Designing an antibody against a tetratricopeptide repeat protein

The target is a tetratricopeptide repeat protein from Enterobacterales: MLYKNGLLKDARCDKIMDLLNSSAQKDFELAYLNIGNLYSTGECVNRDMHEAVIWWEKASIKNNGQAEFNLAGAYMRGDGVFPDSGMADIYLKKSCSHGYAGACDLLKNNIHY

The starting binder is an antibody Fv, with its heavy (H:) and light (L:) chains each numbered sequentially: VH: QVQLVQSGSELKKPGASVRISCKASGYTFTNHAINWVRQAPGQGLEWMGWIFDDASRTTYAQAFTGRFVFSLDTSVNTAYLQINSLEAGDTAVYYCARIAPGLSYGIVYWGQGTLVTVSS VL: QSALTQPPSASGSPGQSVTISCTGTSSDIGRPHSVSWYQQHPGSAPKLIIYEVSKRPSGVPDRFSGSKSGNTASLTVSGLQAEDEADYYCSSYAGSNRLVFGGGTKLTVL

Structure prediction before any mutation:
Amino acid sequence: MLYKNGLLKDARCDKIMDLLNSSAQKDFELAYLNIGNLYSTGECVNRDMHEAVIWWEKASIKNNGQAEFNLAGAYMRGDGVFPDSGMADIYLKKSCSHGYAGACDLLKNNIHY
Amino acid sequence: QVQLVQSGSELKKPGASVRISCKASGYTFTNHAINWVRQAPGQGLEWMGWIFDDASRTTYAQAFTGRFVFSLDTSVNTAYLQINSLEAGDTAVYYCARIAPGLSYGIVYWGQGTLVTVSS
Amino acid sequence: QSALTQPPSASGSPGQSVTISCTGTSSDIGRPHSVSWYQQHPGSAPKLIIYEVSKRPSGVPDRFSGSKSGNTASLTVSGLQAEDEADYYCSSYAGSNRLVFGGGTKLTVL
Repeated sequence: MLYKNGLLKDARCDKIMDLLNSSAQKDFELAYLNIGNLYSTGECVNRDMHEAVIWWEKASIKNNGQAEFNLAGAYMRGDGVFPDSGMADIYLKKSCSHGYAGACDLLKNNIHY
Repeated sequence: QVQLVQSGSELKKPGASVRISCKASGYTFTNHAINWVRQAPGQGLEWMGWIFDDASRTTYAQAFTGRFVFSLDTSVNTAYLQINSLEAGDTAVYYCARIAPGLSYGIVYWGQGTLVTVSS
Repeated sequence: QSALTQPPSASGSPGQSVTISCTGTSSDIGRPHSVSWYQQHPGSAPKLIIYEVSKRPSGVPDRFSGSKSGNTASLTVSGLQAEDEADYYCSSYAGSNRLVFGGGTKLTVL
């Protein structure tokens, strides 16, 4: 059992950040997605949706459908980016084409032209 | 191609109002926010805020909360900046502007600018 | 008062390099990817030349480069040409979909 002179350190966050930073240096798309997710929630870092968008865009370059779904939401809400319905639609379509079923379901329900 | 065409220059007295128009073409108007940027003569650029969609979503920079009003008329693809109770310090060129997709907060498309002169 | 501080002027001879700084508070410019740079010739609207600190839009030559360390961003113009004589502005995303601009730098090509 670890104990430090009455001071407690969040060792879980340190380990998470070390793992994610190491994996991102190796260009792993899941590291990009998860760093973006940390910034979007403020877990282990100060919440910053602009940073979340930047990291999710790195994952999108790797065709990560979950990151593209998150980007669609960010553009629809204007969270970390100026609101942009065109970009939201682009990322929603990319997300579906890259295998995120939730995006495909939204597109099917919204296709009523 | 995206175009933003602004109304012509205005000469006004202190206390009057002015409305600057910004007509957009080449894209689906309601899909993108319109930003407003001020540049006083010989001075730098000053971000004033943005308006999006059917005018339900706006943000004003702190210095521009009050006499400055953004609006849209989606039937004619036009954004407006109204300045009420004009002061001499409102003399400036006013730009409407829009981001490009995928360039984060980089503003690519600019109107030609509208000079407003406030003189007694 | 501009939220970001730039030198009011800079100069260089043709073929040389010039660097323009842009400094602000952590809340205004501390975010890693927040900075854009604009070029403005007299009588014209600004033109975006750098976004996300160091990226160039299509059509901007690679002699324009950007960097950032802490709360200070830099624009470097290498291989100066006469048409580079213009005003240069930094801008930054300052959170909550707000932007701030620098006061501008007049670049003179000697």

All structures and binding effects here are computed predictions, not experimental findings.

The thing to know about the first change, H:His32Phe, is that it weakens the predicted interaction with the target. In CDR-H1, the histidine rests against the target's Asp84 and hydrogen bonds to it. Phenylalanine cannot make that bond, which may explain the loss, though the variant cannot be placed reliably on the target. The starting binder remains the baseline.

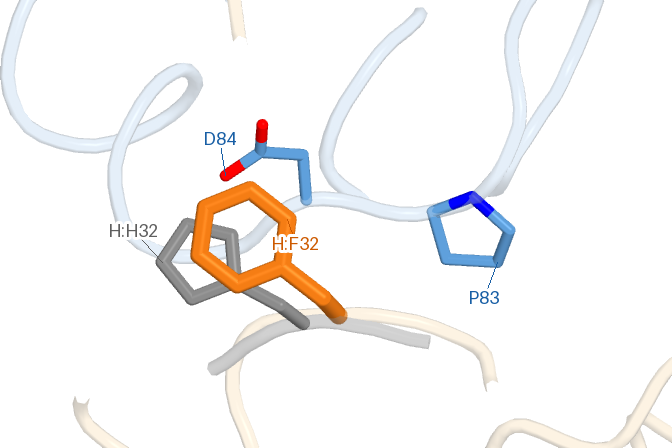
H:His32Phe beside Pro83 and Asp84, with the old side chain gray, the new one orange and target residues blue. In every panel, a dashed line is a polar contact in that particular model; a bond that most other predictions lack is treated as absent in the text.

The binder with H:Asn35Phe, H:Phe52Leu and H:Ile99Phe is predicted to underperform the baseline. H:Asn35 and H:Ile99 lie against the target's Phe82, while H:Phe52 covers Pro83 and Asp84. The added rings may crowd Phe82, but the new pose is uncertain and no change can be singled out.

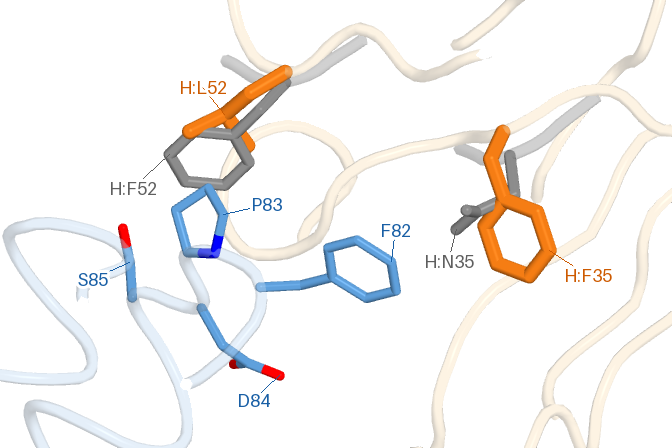
H:Phe52Leu and H:Asn35Phe laid onto the baseline pose, with target residues Phe82 to Ser85.

For H:Arg57Trp, in CDR-H2, the computed effect on binding is unfavorable. The arginine hydrogen bonds to the backbone of the target's Met76 and leans on Pro83. No dependable pose emerges for tryptophan, whose rigid ring probably cannot reproduce that long polar reach.

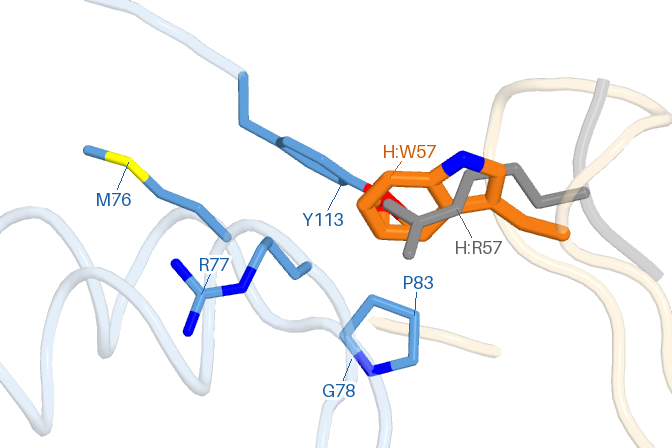
H:Arg57Trp with the target's Met76, Arg77, Gly78 and Pro83.

Against the target, the L:His33Leu variant is expected to perform worse than the baseline. This CDR-L1 histidine hydrogen bonds to the target's Glu51, touches Ile54 and has a backbone hydrogen bond with His50. Leucine's contacts are unresolved, but it has no polar group to offer Glu51, a likely cost.

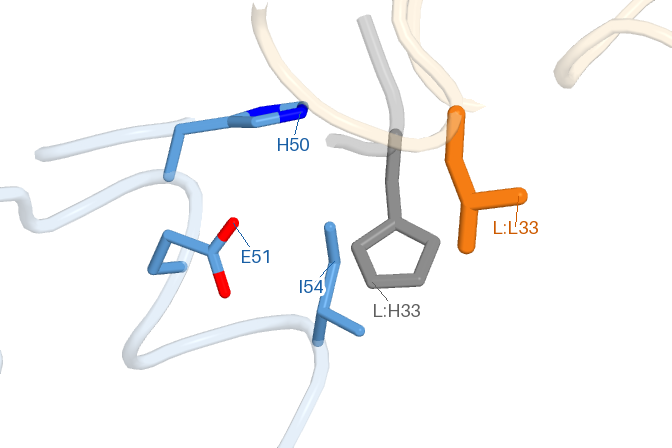
L:His33Leu with the target's His50, Glu51 and Ile54.

What H:Tyr105Ile, L:Arg31Ser and L:Tyr93Phe do to predicted binding is strengthen it greatly. In CDR-H3, H:Ile105 gives up tyrosine's hydrogen bonds to the target backbone at Gly80 and Val81 but still sits against His50, Val81 and Phe82. In CDR-L3, L:Phe93 keeps the contact with His50 and now also covers Gly80, Val81 and Phe82. L:Ser31 replaces a salt bridge to Asp48 with a hydrogen bond. The target loop around Val81 may prefer close nonpolar packing, although the changes share the credit. All three carry forward as the new baseline.

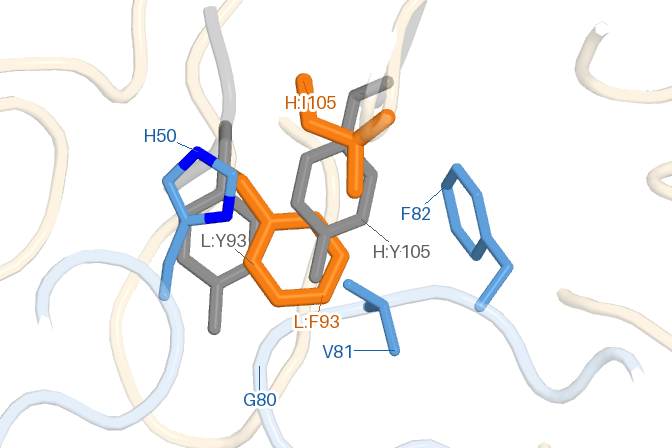
H:Tyr105Ile and L:Tyr93Phe with the target's His50, Gly80, Val81 and Phe82.

The thing to know about L:Ser34Asp is that it sharply weakens the modelled interaction. Serine and aspartate both only graze the target's His50, so local contacts explain little. Elsewhere, H:Asn31 loses its hydrogen bond to Ser85 and its contact with Gly86. A negative charge may be unwelcome on a target surface that already carries Asp48 and Glu51.

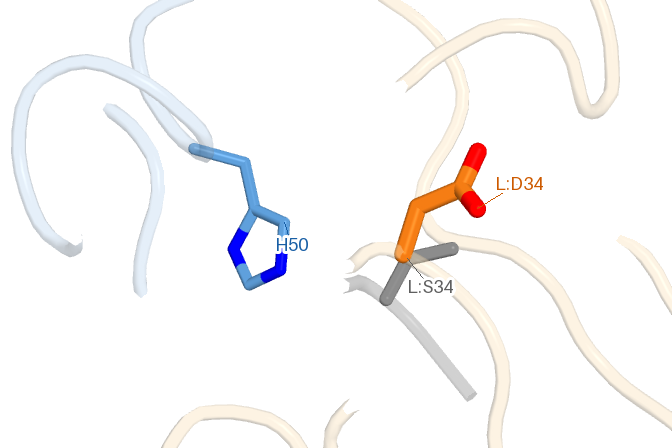
L:Ser34Asp beside the target's His50.

The binder with H:Arg57Lys falls short of the baseline in predicted binding. Lysine keeps the positive charge but only brushes the target's Met76, losing the backbone hydrogen bond, and H:Asn31 loses its bond to Ser85. Together with the tryptophan result, this suggests that arginine's reach and hydrogen bonding matter beyond its charge.

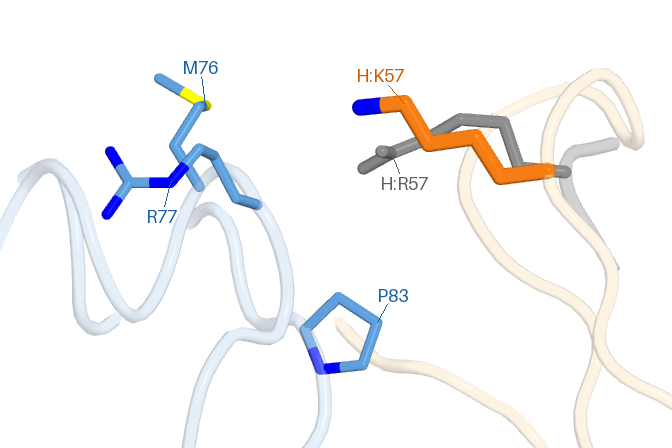
H:Arg57Lys with the target's Met76, Arg77 and Pro83.

For H:His32Lys, H:Ile99Leu and H:Ile105Thr together, the predicted effect is unfavorable. H:Lys32 turns the hydrogen bond with the target's Asp84 into a salt bridge. However, H:Leu99 keeps Phe82 while losing Asp84, and the smaller, more polar H:Thr105 keeps His50 while losing Val81 and Phe82. The lost packing plausibly outweighs the new charge pair.

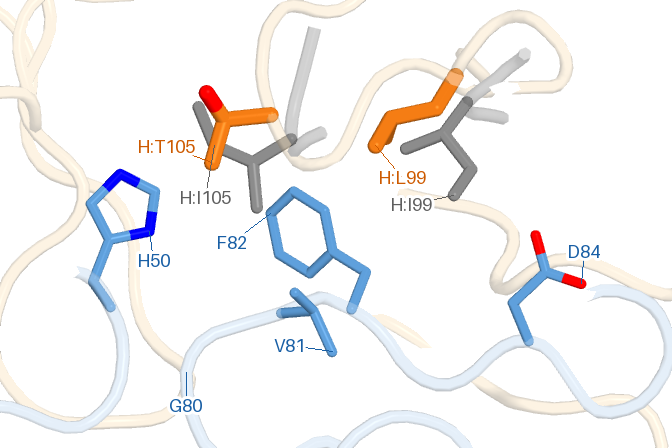
H:Ile105Thr and H:Ile99Leu with the target's His50, Val81, Phe82 and Asp84.

Against the target, the design with H:Ala55Arg and H:Leu103Arg is predicted to perform better than the baseline. Neither original residue holds a lasting contact. From CDR-H3, H:Arg103 now lies along a target helix at His50, Val53, Ile54 and Glu57, forming a salt bridge with Glu57 and a backbone hydrogen bond with Tyr75. Arginine suits such a site, with a stem for packing and a charged tip for the acid. H:Arg55 only skims Tyr113, so it probably contributes less, though neither change is tested alone. Meanwhile, H:Gly102 gains a backbone hydrogen bond to Asp84 as H:His32 loses its own bond there. Both arginines join the baseline.

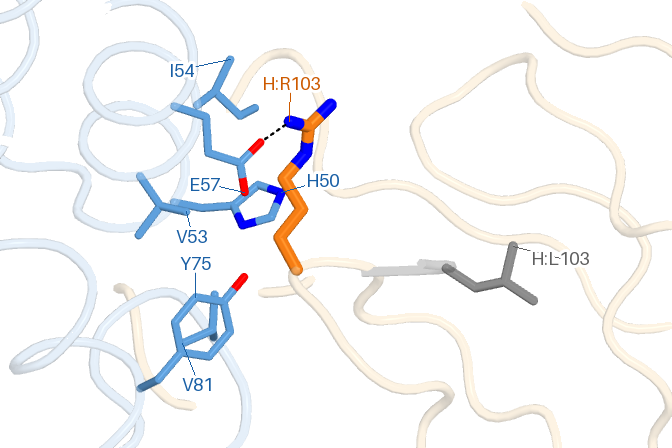
H:Leu103Arg, with the old binder laid onto the new pose, beside the target's His50, Val53, Ile54, Glu57 and Tyr75.

What H:Asn31Asp, H:Phe52Gly and H:Ile105Gly do to computed binding is weaken it severely. H:Asp31 touches the target's Gly86 in place of the backbone hydrogen bond to Ser85. Without side chains, H:Gly52 lets go of Pro83 and Ser85, and H:Gly105 loses Phe82 and scarcely reaches His50. New hydrogen bonds elsewhere apparently cannot make up for the stripped surface.

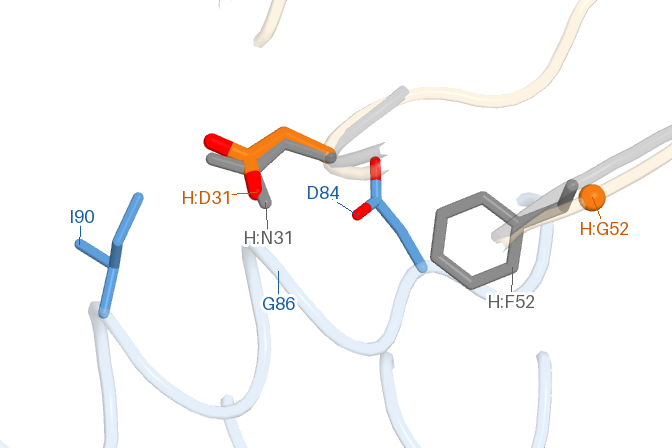
H:Asn31Asp and H:Phe52Gly, with the old binder laid onto the new pose, beside the target's Asp84, Gly86 and Ile90.

The thing to know about H:His32Tyr with H:Ile105Gly is that the pair weakens the predicted interaction. H:Tyr32 settles against the target's Asp84, which histidine only grazes in the baseline, but glycine surrenders isoleucine's packing against His50 and Phe82. That gap is a plausible cause, though the tyrosine could also contribute.

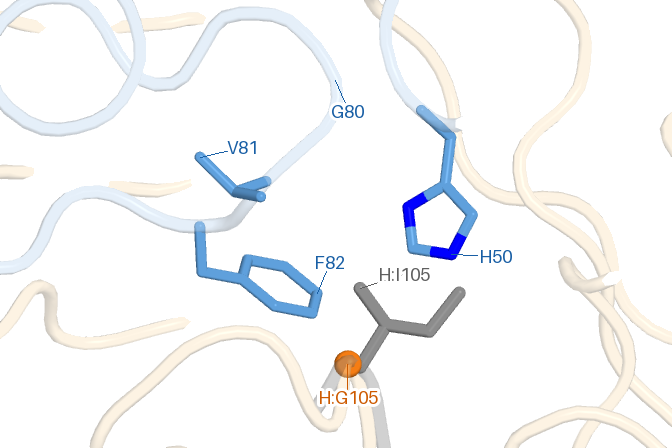
H:Ile105Gly with the target's His50, Gly80, Val81 and Phe82.

The binder with H:Arg103Pro, H:Ile105Gly and L:Ser31Arg is expected to underperform the baseline by a wide margin. Proline loses the salt bridge to the target's Glu57 and the bond to Tyr75, leaving only glancing contact with the helix. Glycine again gives up packing against His50 and Phe82. L:Arg31 restores the original salt bridge to Asp48 and touches His50, which seems too little to offset a depleted CDR-H3.

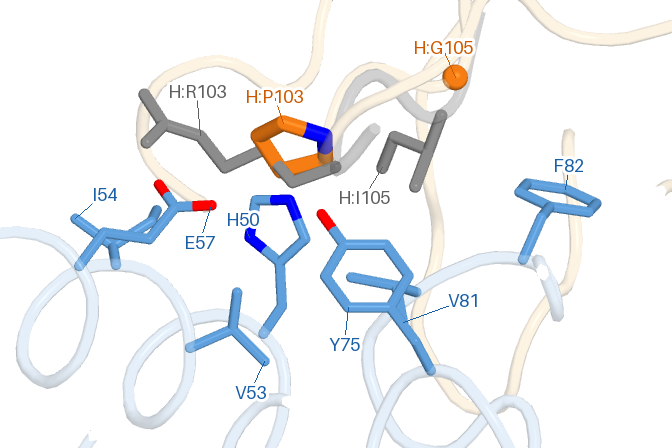
H:Arg103Pro and H:Ile105Gly with the target's His50, Ile54, Glu57, Tyr75 and Phe82.

For L:Phe93Asn, the modelled effect on binding is unfavorable. Phenylalanine spreads over the target's Gly80, Val81 and Phe82, whereas the small, polar asparagine leaves that loop and just brushes His50. Because this change comes alone, it is good evidence that the ring's packing matters.

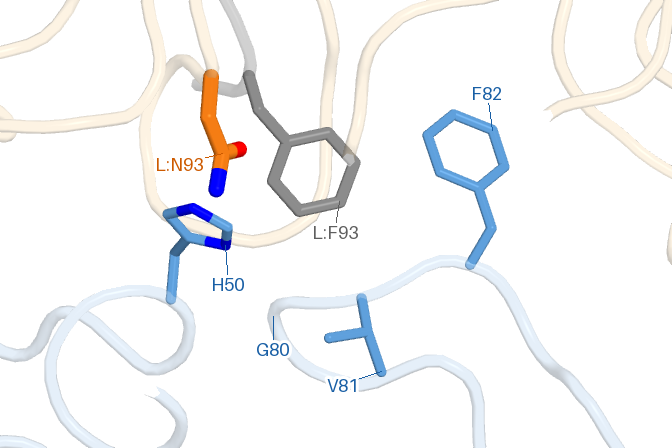
L:Phe93Asn with the target's His50, Gly80, Val81 and Phe82.

Against the target, the design with H:Gly102Phe, H:Arg103Leu and L:His33Tyr is predicted to perform far worse than the baseline. The original residues supply polar links to the target's Asp84, Glu57 and Glu51, respectively. Larger or uncharged replacements may disrupt these links, but without a trustworthy pose the cause stays open.

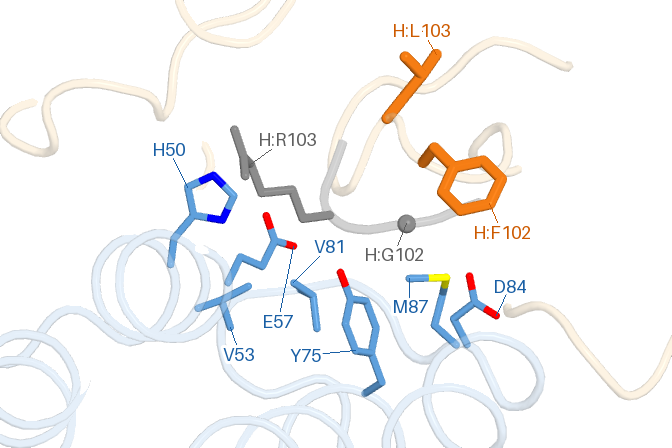
H:Arg103Leu and H:Gly102Phe laid onto the baseline pose, with the target's His50, Glu57, Tyr75, Asp84 and Met87.

What L:Ser34Thr does to predicted binding is strengthen it. Serine hardly reaches the target's His50, while threonine rests against it, and no other contact shifts. The extra methyl group probably fills a small gap without bringing aspartate's charge. Threonine enters the baseline.

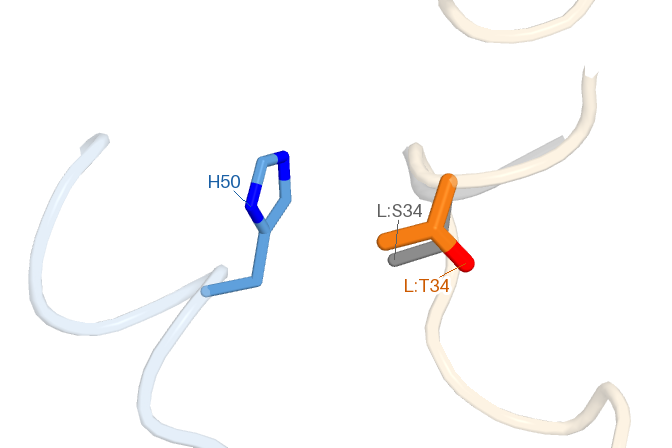
L:Ser34Thr beside the target's His50.

The thing to know about H:Arg55Tyr is that it leaves the predicted interaction about the same. A faint contact with the target's Tyr113 becomes a faint one with His112, suggesting that this CDR-H2 position is peripheral. The baseline keeps arginine.

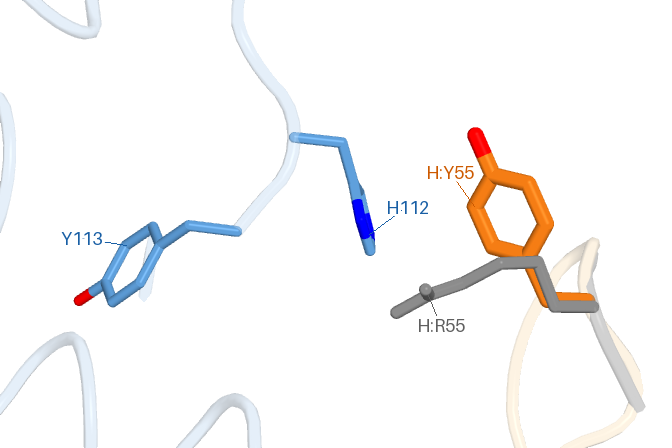
H:Arg55Tyr with the target's His112 and Tyr113.

The best design overall carries H:Ala55Arg, H:Leu103Arg, H:Tyr105Ile, L:Arg31Ser, L:Ser34Thr and L:Tyr93Phe. It has a confidently modelled interface and is predicted to bind far better than the start: VH: QVQLVQSGSELKKPGASVRISCKASGYTFTNHAINWVRQAPGQGLEWMGWIFDDRSRTTYAQAFTGRFVFSLDTSVNTAYLQINSLEAGDTAVYYCARIAPGRSIGIVYWGQGTLVTVSS VL: QSALTQPPSASGSPGQSVTISCTGTSSDIGSPHTVSWYQQHPGSAPKLIIYEVSKRPSGVPDRFSGSKSGNTASLTVSGLQAEDEADYYCSSFAGSNRLVFGGGTKLTVL

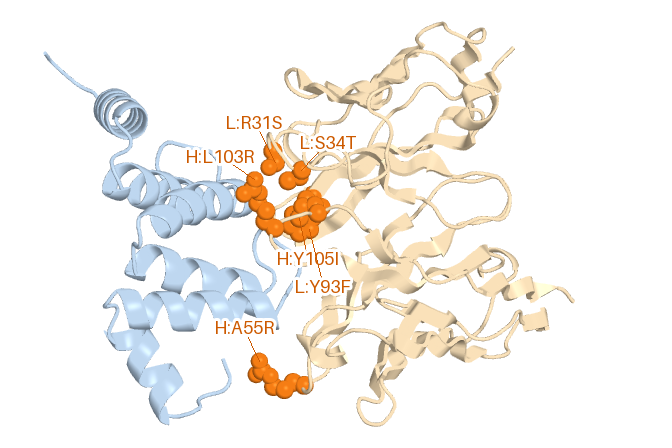
The final complex, with the target pale blue, the binder pale orange and the changed side chains as orange spheres.

The predictions favor nonpolar packing around the target's loop from Gly80 to Pro83. That means an aromatic ring at L:Phe93 and a branched hydrophobic side chain at H:Ile105, supported by H:Trp50, H:Phe52, H:Ile99 and L:Leu99. Along the target helix from His50 to Glu57, they favor the long, positive H:Arg103, which packs and pairs with Glu57, and the small, neutral L:Thr34 against His50. They also favor keeping polar partners in place: H:Arg57 for the Met76 backbone, L:His33 for Glu51 and the H:Gly102 backbone for Asp84.

They argue against shrinking the packing residues, adding bulky rings at H:Asn35 and H:Ile99, placing an acid at position L:34, and trading those polar partners for greasy side chains. An added salt bridge does not rescue predicted binding in the designs that also give up central packing.